Mutations in an antibody Fv modelled against RsfS

The target is ribosomal silencing factor RsfS from a Flavobacteriales bacterium: MKINKVLKTSEILSSIIIKGMQEVKAKEIVSLDLRNIEVSICDFFIVCHSTSNTHSSAIAESVIEETLLSFKEKPWQKEGLTNGDWILLDYGNVVVHIFQKEIRDYYKIEKLWGDANIEVIKETG

The starting Fv, numbered sequentially along each chain: VH: EVQLQQSGPELVKPGASVKMSCKASGYTFTDEFIHWVKQKPGQGLEWIGYIYPETGSTKYNEKFKGKATLTSDKSSSTAYMELSSLASEDSAVYYCARLGDGTGFGYWGQGTLVTVSA VL: NIMMTQSPSSLAVSAGEKVTMSCKSSQSLYIRGLYKENLAWYQQKPGQSPKLLIYWASTRYSGVPDRFTGSGSGTDFTLTISSVQAEDLAVYYCHQNDGASTFGGGTKLEIK

The two are predicted to dock like this:
Amino acid sequence: MKINKVLKTSEILSSIIIKGMQEVKAKEIVSLDLRNIEVSICDFFIVCHSTSNTHSSAIAESVIEETLLSFKEKPWQKEGLTNGDWILLDYGNVVVHIFQKEIRDYYKIEKLWGDANIEVIKETG
Amino acid sequence: EVQLQQSGPELVKPGASVKMSCKASGYTFTDEFIHWVKQKPGQGLEWIGYIYPETGSTKYNEKFKGKATLTSDKSSSTAYMELSSLASEDSAVYYCARLGDGTGFGYWGQGTLVTVSA
Amino acid sequence: NIMMTQSPSSLAVSAGEKVTMSCKSSQSLYIRGLYKENLAWYQQKPGQSPKLLIYWASTRYSGVPDRFTGSGSGTDFTLTISSVQAEDLAVYYCHQNDGASTFGGGTKLEIK
Repeated sequence: MKINKVLKTSEILSSIIIKGMQEVKAKEIVSLDLRNIEVSICDFFIVCHSTSNTHSSAIAESVIEETLLSFKEKPWQKEGLTNGDWILLDYGNVVVHIFQKEIRDYYKIEKLWGDANIEVIKETG
Repeated sequence: EVQLQQSGPELVKPGASVKMSCKASGYTFTDEFIHWVKQKPGQGLEWIGYIYPETGSTKYNEKFKGKATLTSDKSSSTAYMELSSLASEDSAVYYCARLGDGTGFGYWGQGTLVTVSA
Repeated sequence: NIMMTQSPSSLAVSAGEKVTMSCKSSQSLYIRGLYKENLAWYQQKPGQSPKLLIYWASTRYSGVPDRFTGSGSGTDFTLTISSVQAEDLAVYYCHQNDGASTFGGGTKLEIK
């Protein structure tokens, strides 16, 4: 019961993050479950891409708003990497990656963590 | 099997331009960035820039802006580099390269030797 | 721009000896969002194109023998060859690539 409480917390936070991404039509949302990886990192990467810098900012704002309202959580850290073409929202056990498409194609984060349990989230139409 | 086949050696005069090619095979050309690297005889490796064939987007090492121009042709799966206003310091082997795993260059062309001679 | 400094510039060893060589970057190569050190190592034998040995600082590329080991973090990285063989005669380069690439000056390895 109590051990599962921590795992459910990361799963619930991930679901809320995904909802925030869907609200503003983030592209190709993917959840990487890293809990089965031997190297200790975080529980989940939640990955998407945007169509523009404005769209990237909107996704980040939507995720932050949703996690604050529904989970009472703010990201521990928000960073713009590669001149702001890659926004990282670090919630500790869950890390959110919002890419410009070209930067996502460059790093291929799903391939890098190919041993993760990967869930492709259907886009909302 | 992934292959990058580069055009043959070039002997050119100072002030001229040269355009070399890098023909890709064994993968979807538009999925991968093509990088270009210079190596003067007996010297190290120097990154020139890249092109992303999917979009035509380029990025250059500041040192090579105005010297190198990167283009690609999706229909022939070929990347190109043009070097302008050639001088003796441009004499080198020029490689094209593609990411393999991570951000490492796992695939390299055989190199194009450019010799600038009066 | 990230500068990469390799040392030593050259060394000579007997076959079977252990070799280490150093690569230092002017700033940390740790990519926080990926939990990876963005450092690669290449081997270039005379007259050949470079070949990728190690990526993400410590991961061997496909087909690379176990005697090649990458280690380090932050700004300090090491390539180790546990038992050098005659075919390891080459120049070894370190490399960072955050979209804009920088190579170290190389370490030339000779076999006595």

Every structure and effect described here is computed, not measured.

The first step is light Tyr35Asn + Asn97Gln. Tyr35 rests on the target's Ile41 and Phe45, and Asn97 hydrogen-bonds to its Tyr106. The variant comes out far behind the starting design in the prediction, with no reliable placement on the target. A small amide is probably a poor substitute for a ring on this nonpolar patch, although Gln97 may also contribute.

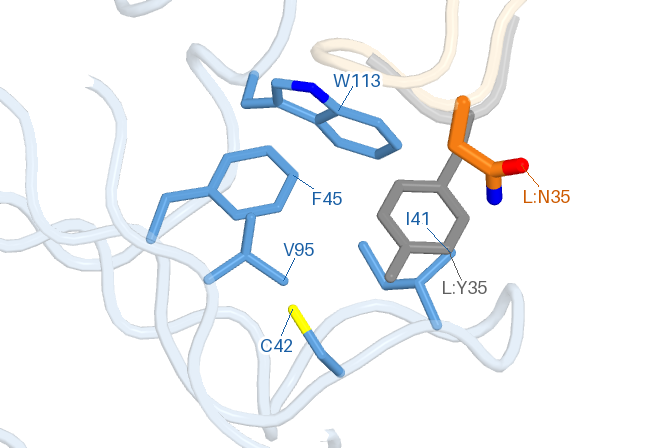
Light Tyr35Asn overlaid on the earlier pose near target Ile41, Phe45 and Trp113, with the old side chain gray, the new orange and the target's residues blue. Each close-up shows one of several predicted models, with close polar atoms joined by dashes; a bond that most other predictions lack is treated as absent in the text.

Light Arg32Lys + Gly99Ile alters an arginine that bonds to target Gln77, Glu79 and Asp90, and a glycine that grazes target Tyr106 and Tyr107. The prediction puts this pair ahead, and it becomes the running best. Lys32 keeps the Gln77 hydrogen bond and Glu79 salt bridge but gives up Asp90. Ile99 lies against both tyrosines, and heavy Tyr50 gains a hydrogen bond to target Glu102. The added nonpolar contact plausibly helps, though neither mutation is tested alone.

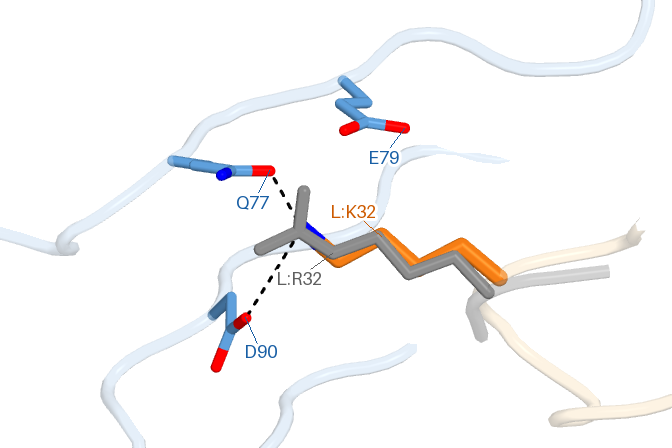
Light Arg32Lys with target Gln77, Glu79 and Asp90.

In heavy Asp31Glu + Tyr50Ser, the aspartate only brushes target Lys108, while the tyrosine supplies that bond to Glu102. This design falls behind in the prediction. Ser50 makes no lasting contact, and heavy Ser57 also loses its bond to Glu102. Glu31 edges toward target Asp105, so both lost hydrogen bonds and like-charge repulsion may be involved.

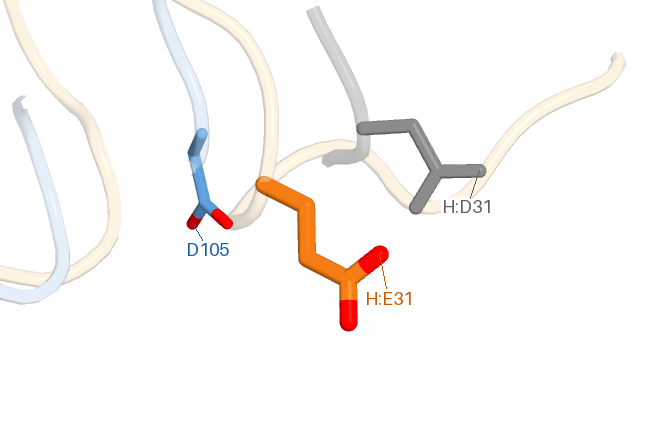
Heavy Asp31Glu with target Asp105.

Light Tyr35Met + Asn97Gly returns to the residues contacting target Ile41, Phe45 and Tyr106. It comes out about level with the running best, which stays. Met35 covers the same patch and reaches target Trp113, suggesting that a flexible nonpolar chain can replace the ring. Gly97 scarcely meets Tyr106, but heavy His35 now hydrogen-bonds to it, perhaps compensating.

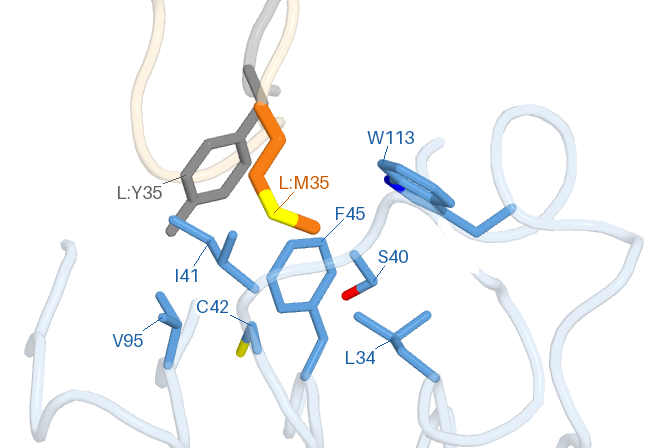
Light Tyr35Met among target residues including Ile41, Phe45 and Trp113.

The next step is heavy Phe33Tyr + light Lys32His. Phe33 lies against target Glu102, Asp105 and Tyr106, and Lys32 bonds to target Gln77 and Glu79. In the prediction, the variant ends up behind. Tyr33 bonds to the Glu102 backbone but leaves Asp105, and heavy Tyr50 loses its bond to Glu102. His32 makes varied contacts, including hydrogen bonds to target Glu79 and Asp90, but no salt bridge. A mostly neutral histidine may suit these acids less well than lysine does.

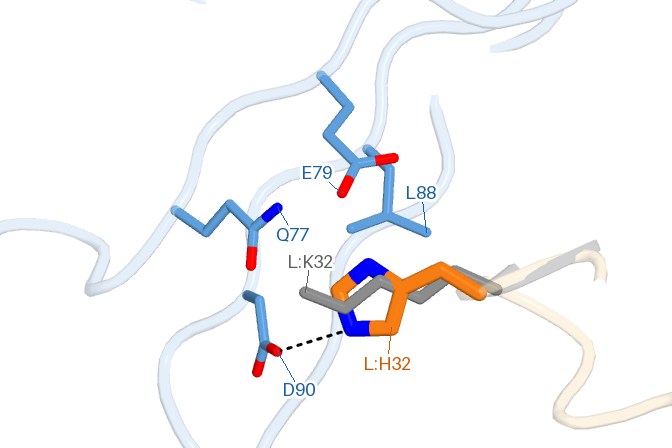
Light Lys32His with target Gln77, Glu79, Leu88 and Asp90.

Heavy Phe33Trp + light Asp98Tyr enlarges the same ring on target Glu102, Asp105 and Tyr106, and replaces an aspartate that skims target Tyr107. The result is far behind in the prediction. Trp33 keeps all three partners, and Tyr98 settles on target Thr82 and Tyr107. However, heavy Tyr50, heavy Tyr52 and light Ile99 each lose a contact, so the added bulk may be displacing its neighbours.

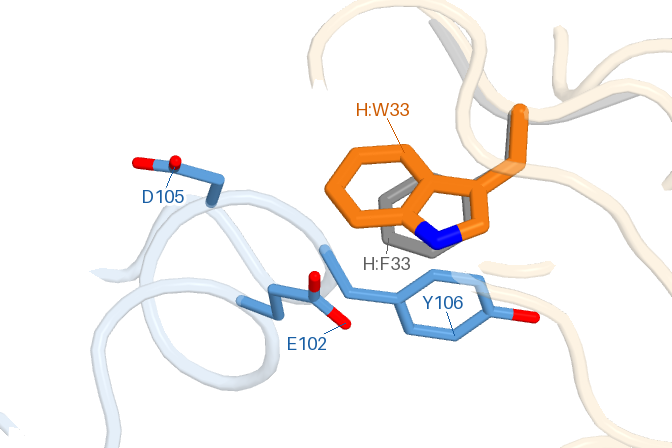
Heavy Phe33Trp with target Glu102, Asp105 and Tyr106.

Heavy Thr55His + Ser57Thr changes two residues beside target Glu102, which Thr55 touches lightly and Ser57 hydrogen-bonds. The prediction places the pair far behind. His55 finds no stable partner, while Thr57 preserves the bond. The contacts do not explain so large a drop.

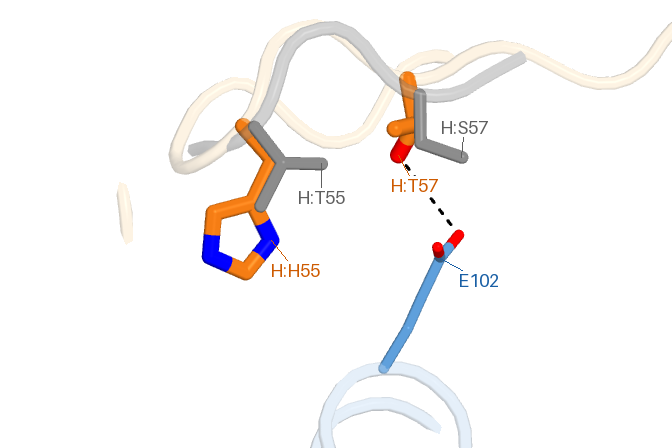
Heavy Thr55His and Ser57Thr with target Glu102.

With light Tyr35Phe + Ile99Asn, the residues replaced are those covering target Ile41 and Phe45, and target Tyr106 and Tyr107, respectively. This variant also comes out behind. Phe35 retains its patch, whereas Asn99 trades packing on both rings for a backbone hydrogen bond with Tyr107. The lost nonpolar contact seems the likelier cause.

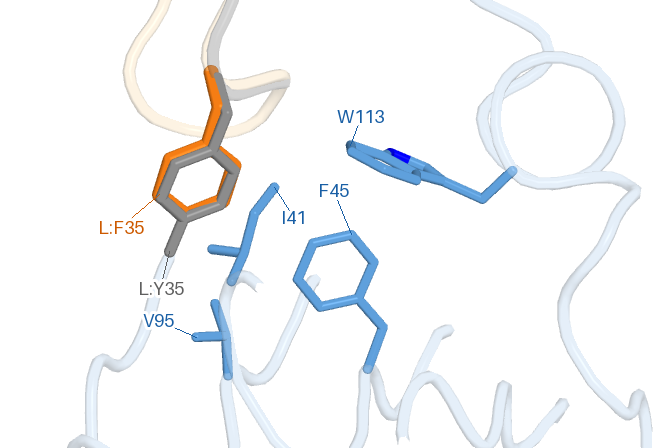
Light Tyr35Phe with target Ile41, Phe45, Val95 and Trp113.

Heavy Asp31Gly + Asp101Gly removes two acids, the first just reaching target Lys108 and the second now without a steady partner. The design moves ahead in the prediction and is carried forward as the running best. Gly31 hydrogen-bonds to Lys108 through its backbone, while Gly101 remains out of contact. Heavy His35 gains a hydrogen bond to target Tyr106, and heavy Thr103 packs against that ring. Shedding underused charges may let the loops settle more closely.

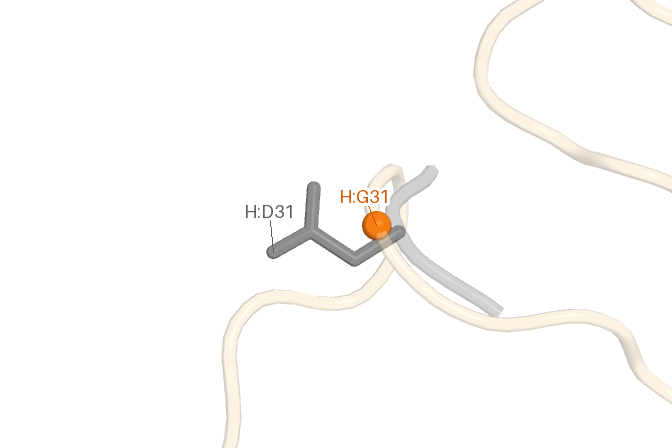
Heavy Asp31Gly, with no target residue near enough to draw.

Heavy Leu99Ser + light Gly33Asn replaces a leucine pressed against target Tyr106 and a glycine loosely bordering target Leu81, Trp86, Leu88, His97 and Ile109. The prediction leaves it behind the running best. Asn33 packs against Trp86 and Leu88, but Ser99 abandons Tyr106, as does heavy His35. Uncovering this ring probably costs more than any new contact returns.

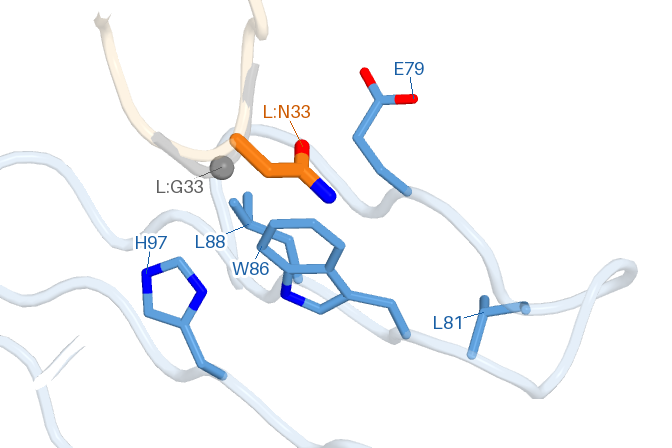
Light Gly33Asn with target Glu79, Leu81, Trp86, Leu88 and His97.

In light Leu34Trp + Ile99Pro, the leucine sits among target Trp86, Tyr107, Ile109 and Leu112, and the isoleucine spans target Tyr106 and Tyr107. The pair lands behind in the prediction. Trp34 reaches the same partners as leucine, while Pro99 holds only Tyr106. Light Ile31 also leaves Tyr107, so thinner packing around that ring is a possible reason.

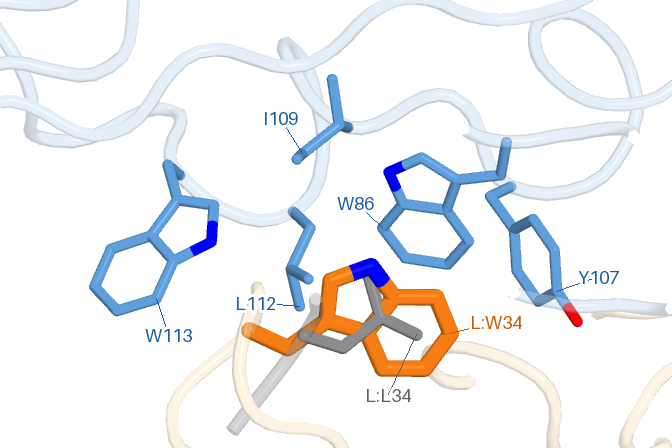
Light Leu34Trp with target Trp86, Tyr107, Ile109, Leu112 and Trp113.

Heavy Phe33Gly + Tyr50Phe takes away the ring on target Glu102, Asp105 and Tyr106, along with a hydroxyl that bonds to Glu102. It comes out far behind. Gly33 keeps no regular contact, and Phe50 packs against Tyr106 in place of the hydrogen bond. Heavy His35 loses its bond to Tyr106 as well. The pair probably leaves this target helix poorly supported.

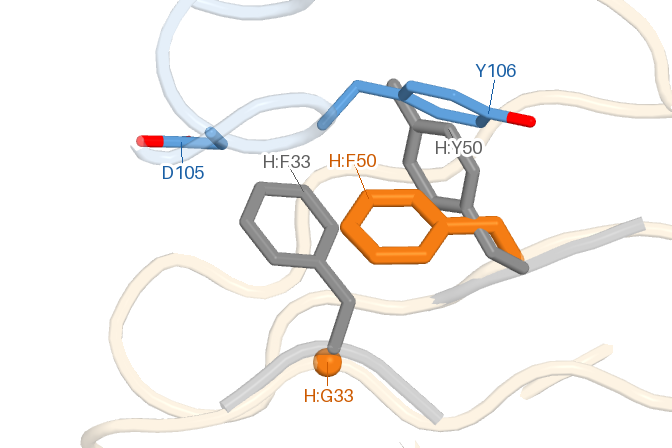
Heavy Phe33Gly and Tyr50Phe near target Asp105 and Tyr106, with the old binder overlaid on the new pose.

Heavy Leu99Lys + light Leu34Gly changes the leucine on target Tyr106 and the one among target Trp86, Tyr107, Ile109 and Leu112. The variant falls far behind in the prediction, and its position on the target is too uncertain for contacts to be read. Putting a charge at one nonpolar site while emptying another is a plausible cause.

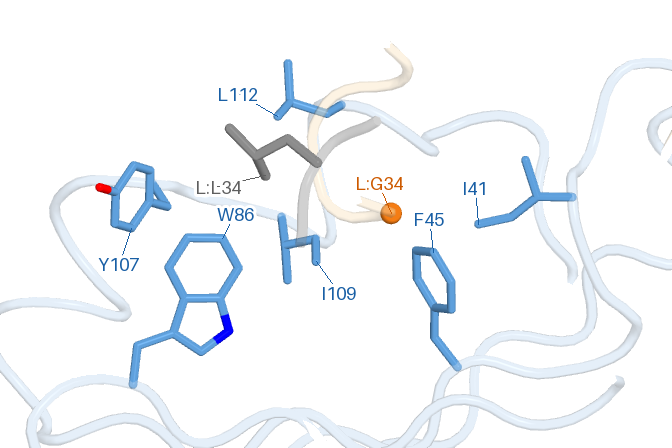
Light Leu34Gly with nearby target residues including Trp86, Tyr107, Ile109 and Leu112.

Heavy Gly104Ala + light Asn38Ala concerns two residues with no consistent target contact. The prediction has this design ahead, making it the running best. Neither alanine engages the target. Light Asp98 now packs against target Tyr107, while light Ile31 leaves that ring and light Asn97 loses its bond to target Tyr106. These shifts do not explain the gain, which may arise indirectly from loop shape.

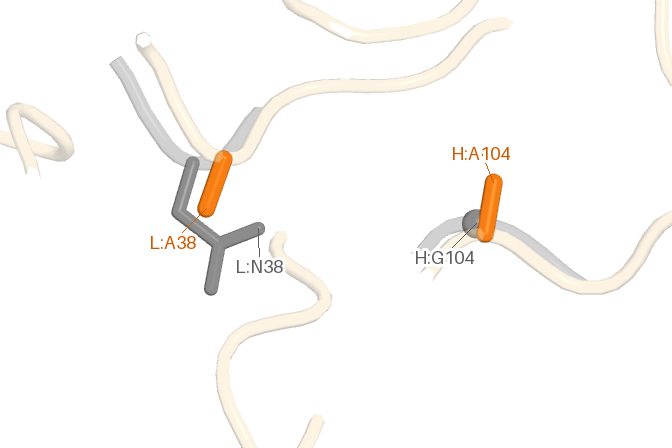
Heavy Gly104Ala and light Asn38Ala, with no target residue near enough to draw.

This design is the best overall, far ahead of the start in the prediction and with a confidently modelled interface. It carries heavy Asp31Gly + Asp101Gly + Gly104Ala and light Arg32Lys + Asn38Ala + Gly99Ile.

Its sequence is: VH: EVQLQQSGPELVKPGASVKMSCKASGYTFTGEFIHWVKQKPGQGLEWIGYIYPETGSTKYNEKFKGKATLTSDKSSSTAYMELSSLASEDSAVYYCARLGGGTAFGYWGQGTLVTVSA VL: NIMMTQSPSSLAVSAGEKVTMSCKSSQSLYIKGLYKEALAWYQQKPGQSPKLLIYWASTRYSGVPDRFTGSGSGTDFTLTISSVQAEDLAVYYCHQNDIASTFGGGTKLEIK

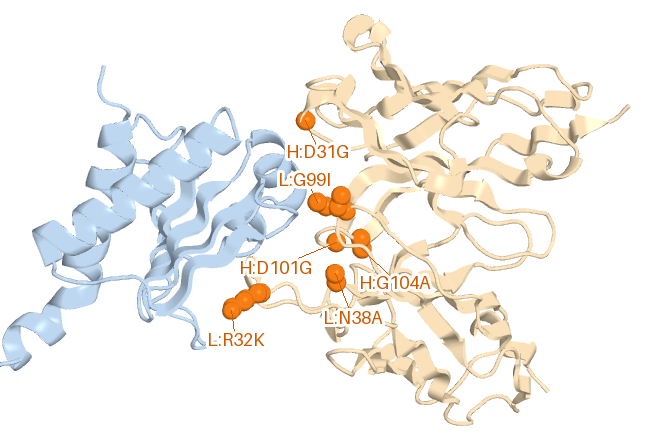
The final complex, with the target pale blue, the binder pale orange and side chains that differ from the start as orange spheres.

The predictions favor close nonpolar packing around the target's Tyr106 and Tyr107, supplied by heavy Phe33, heavy Leu99 and light Ile99 with support from heavy His35 and Thr103. Light Leu34 suits the surface formed by target Trp86, Ile109 and Leu112. Target Ile41 and Phe45 call for a sizeable, largely nonpolar residue at light 35, where tyrosine serves and methionine appears tolerated.

Around this core, the predictions favor hydrogen-bond donors at heavy 50, 52 and 57 for target Glu102 and Asp105, a positive side chain at light 32 for target Glu79, and heavy Glu32 opposite target Lys108. Small, uncharged residues fare well at heavy 31, 101 and 104 and light 38. The changes to avoid are polar or tiny replacements in the nonpolar core, larger rings at heavy 33 or light 34, and loss of the heavy Tyr50 hydroxyl, although each of these lessons rests on mutations made in pairs.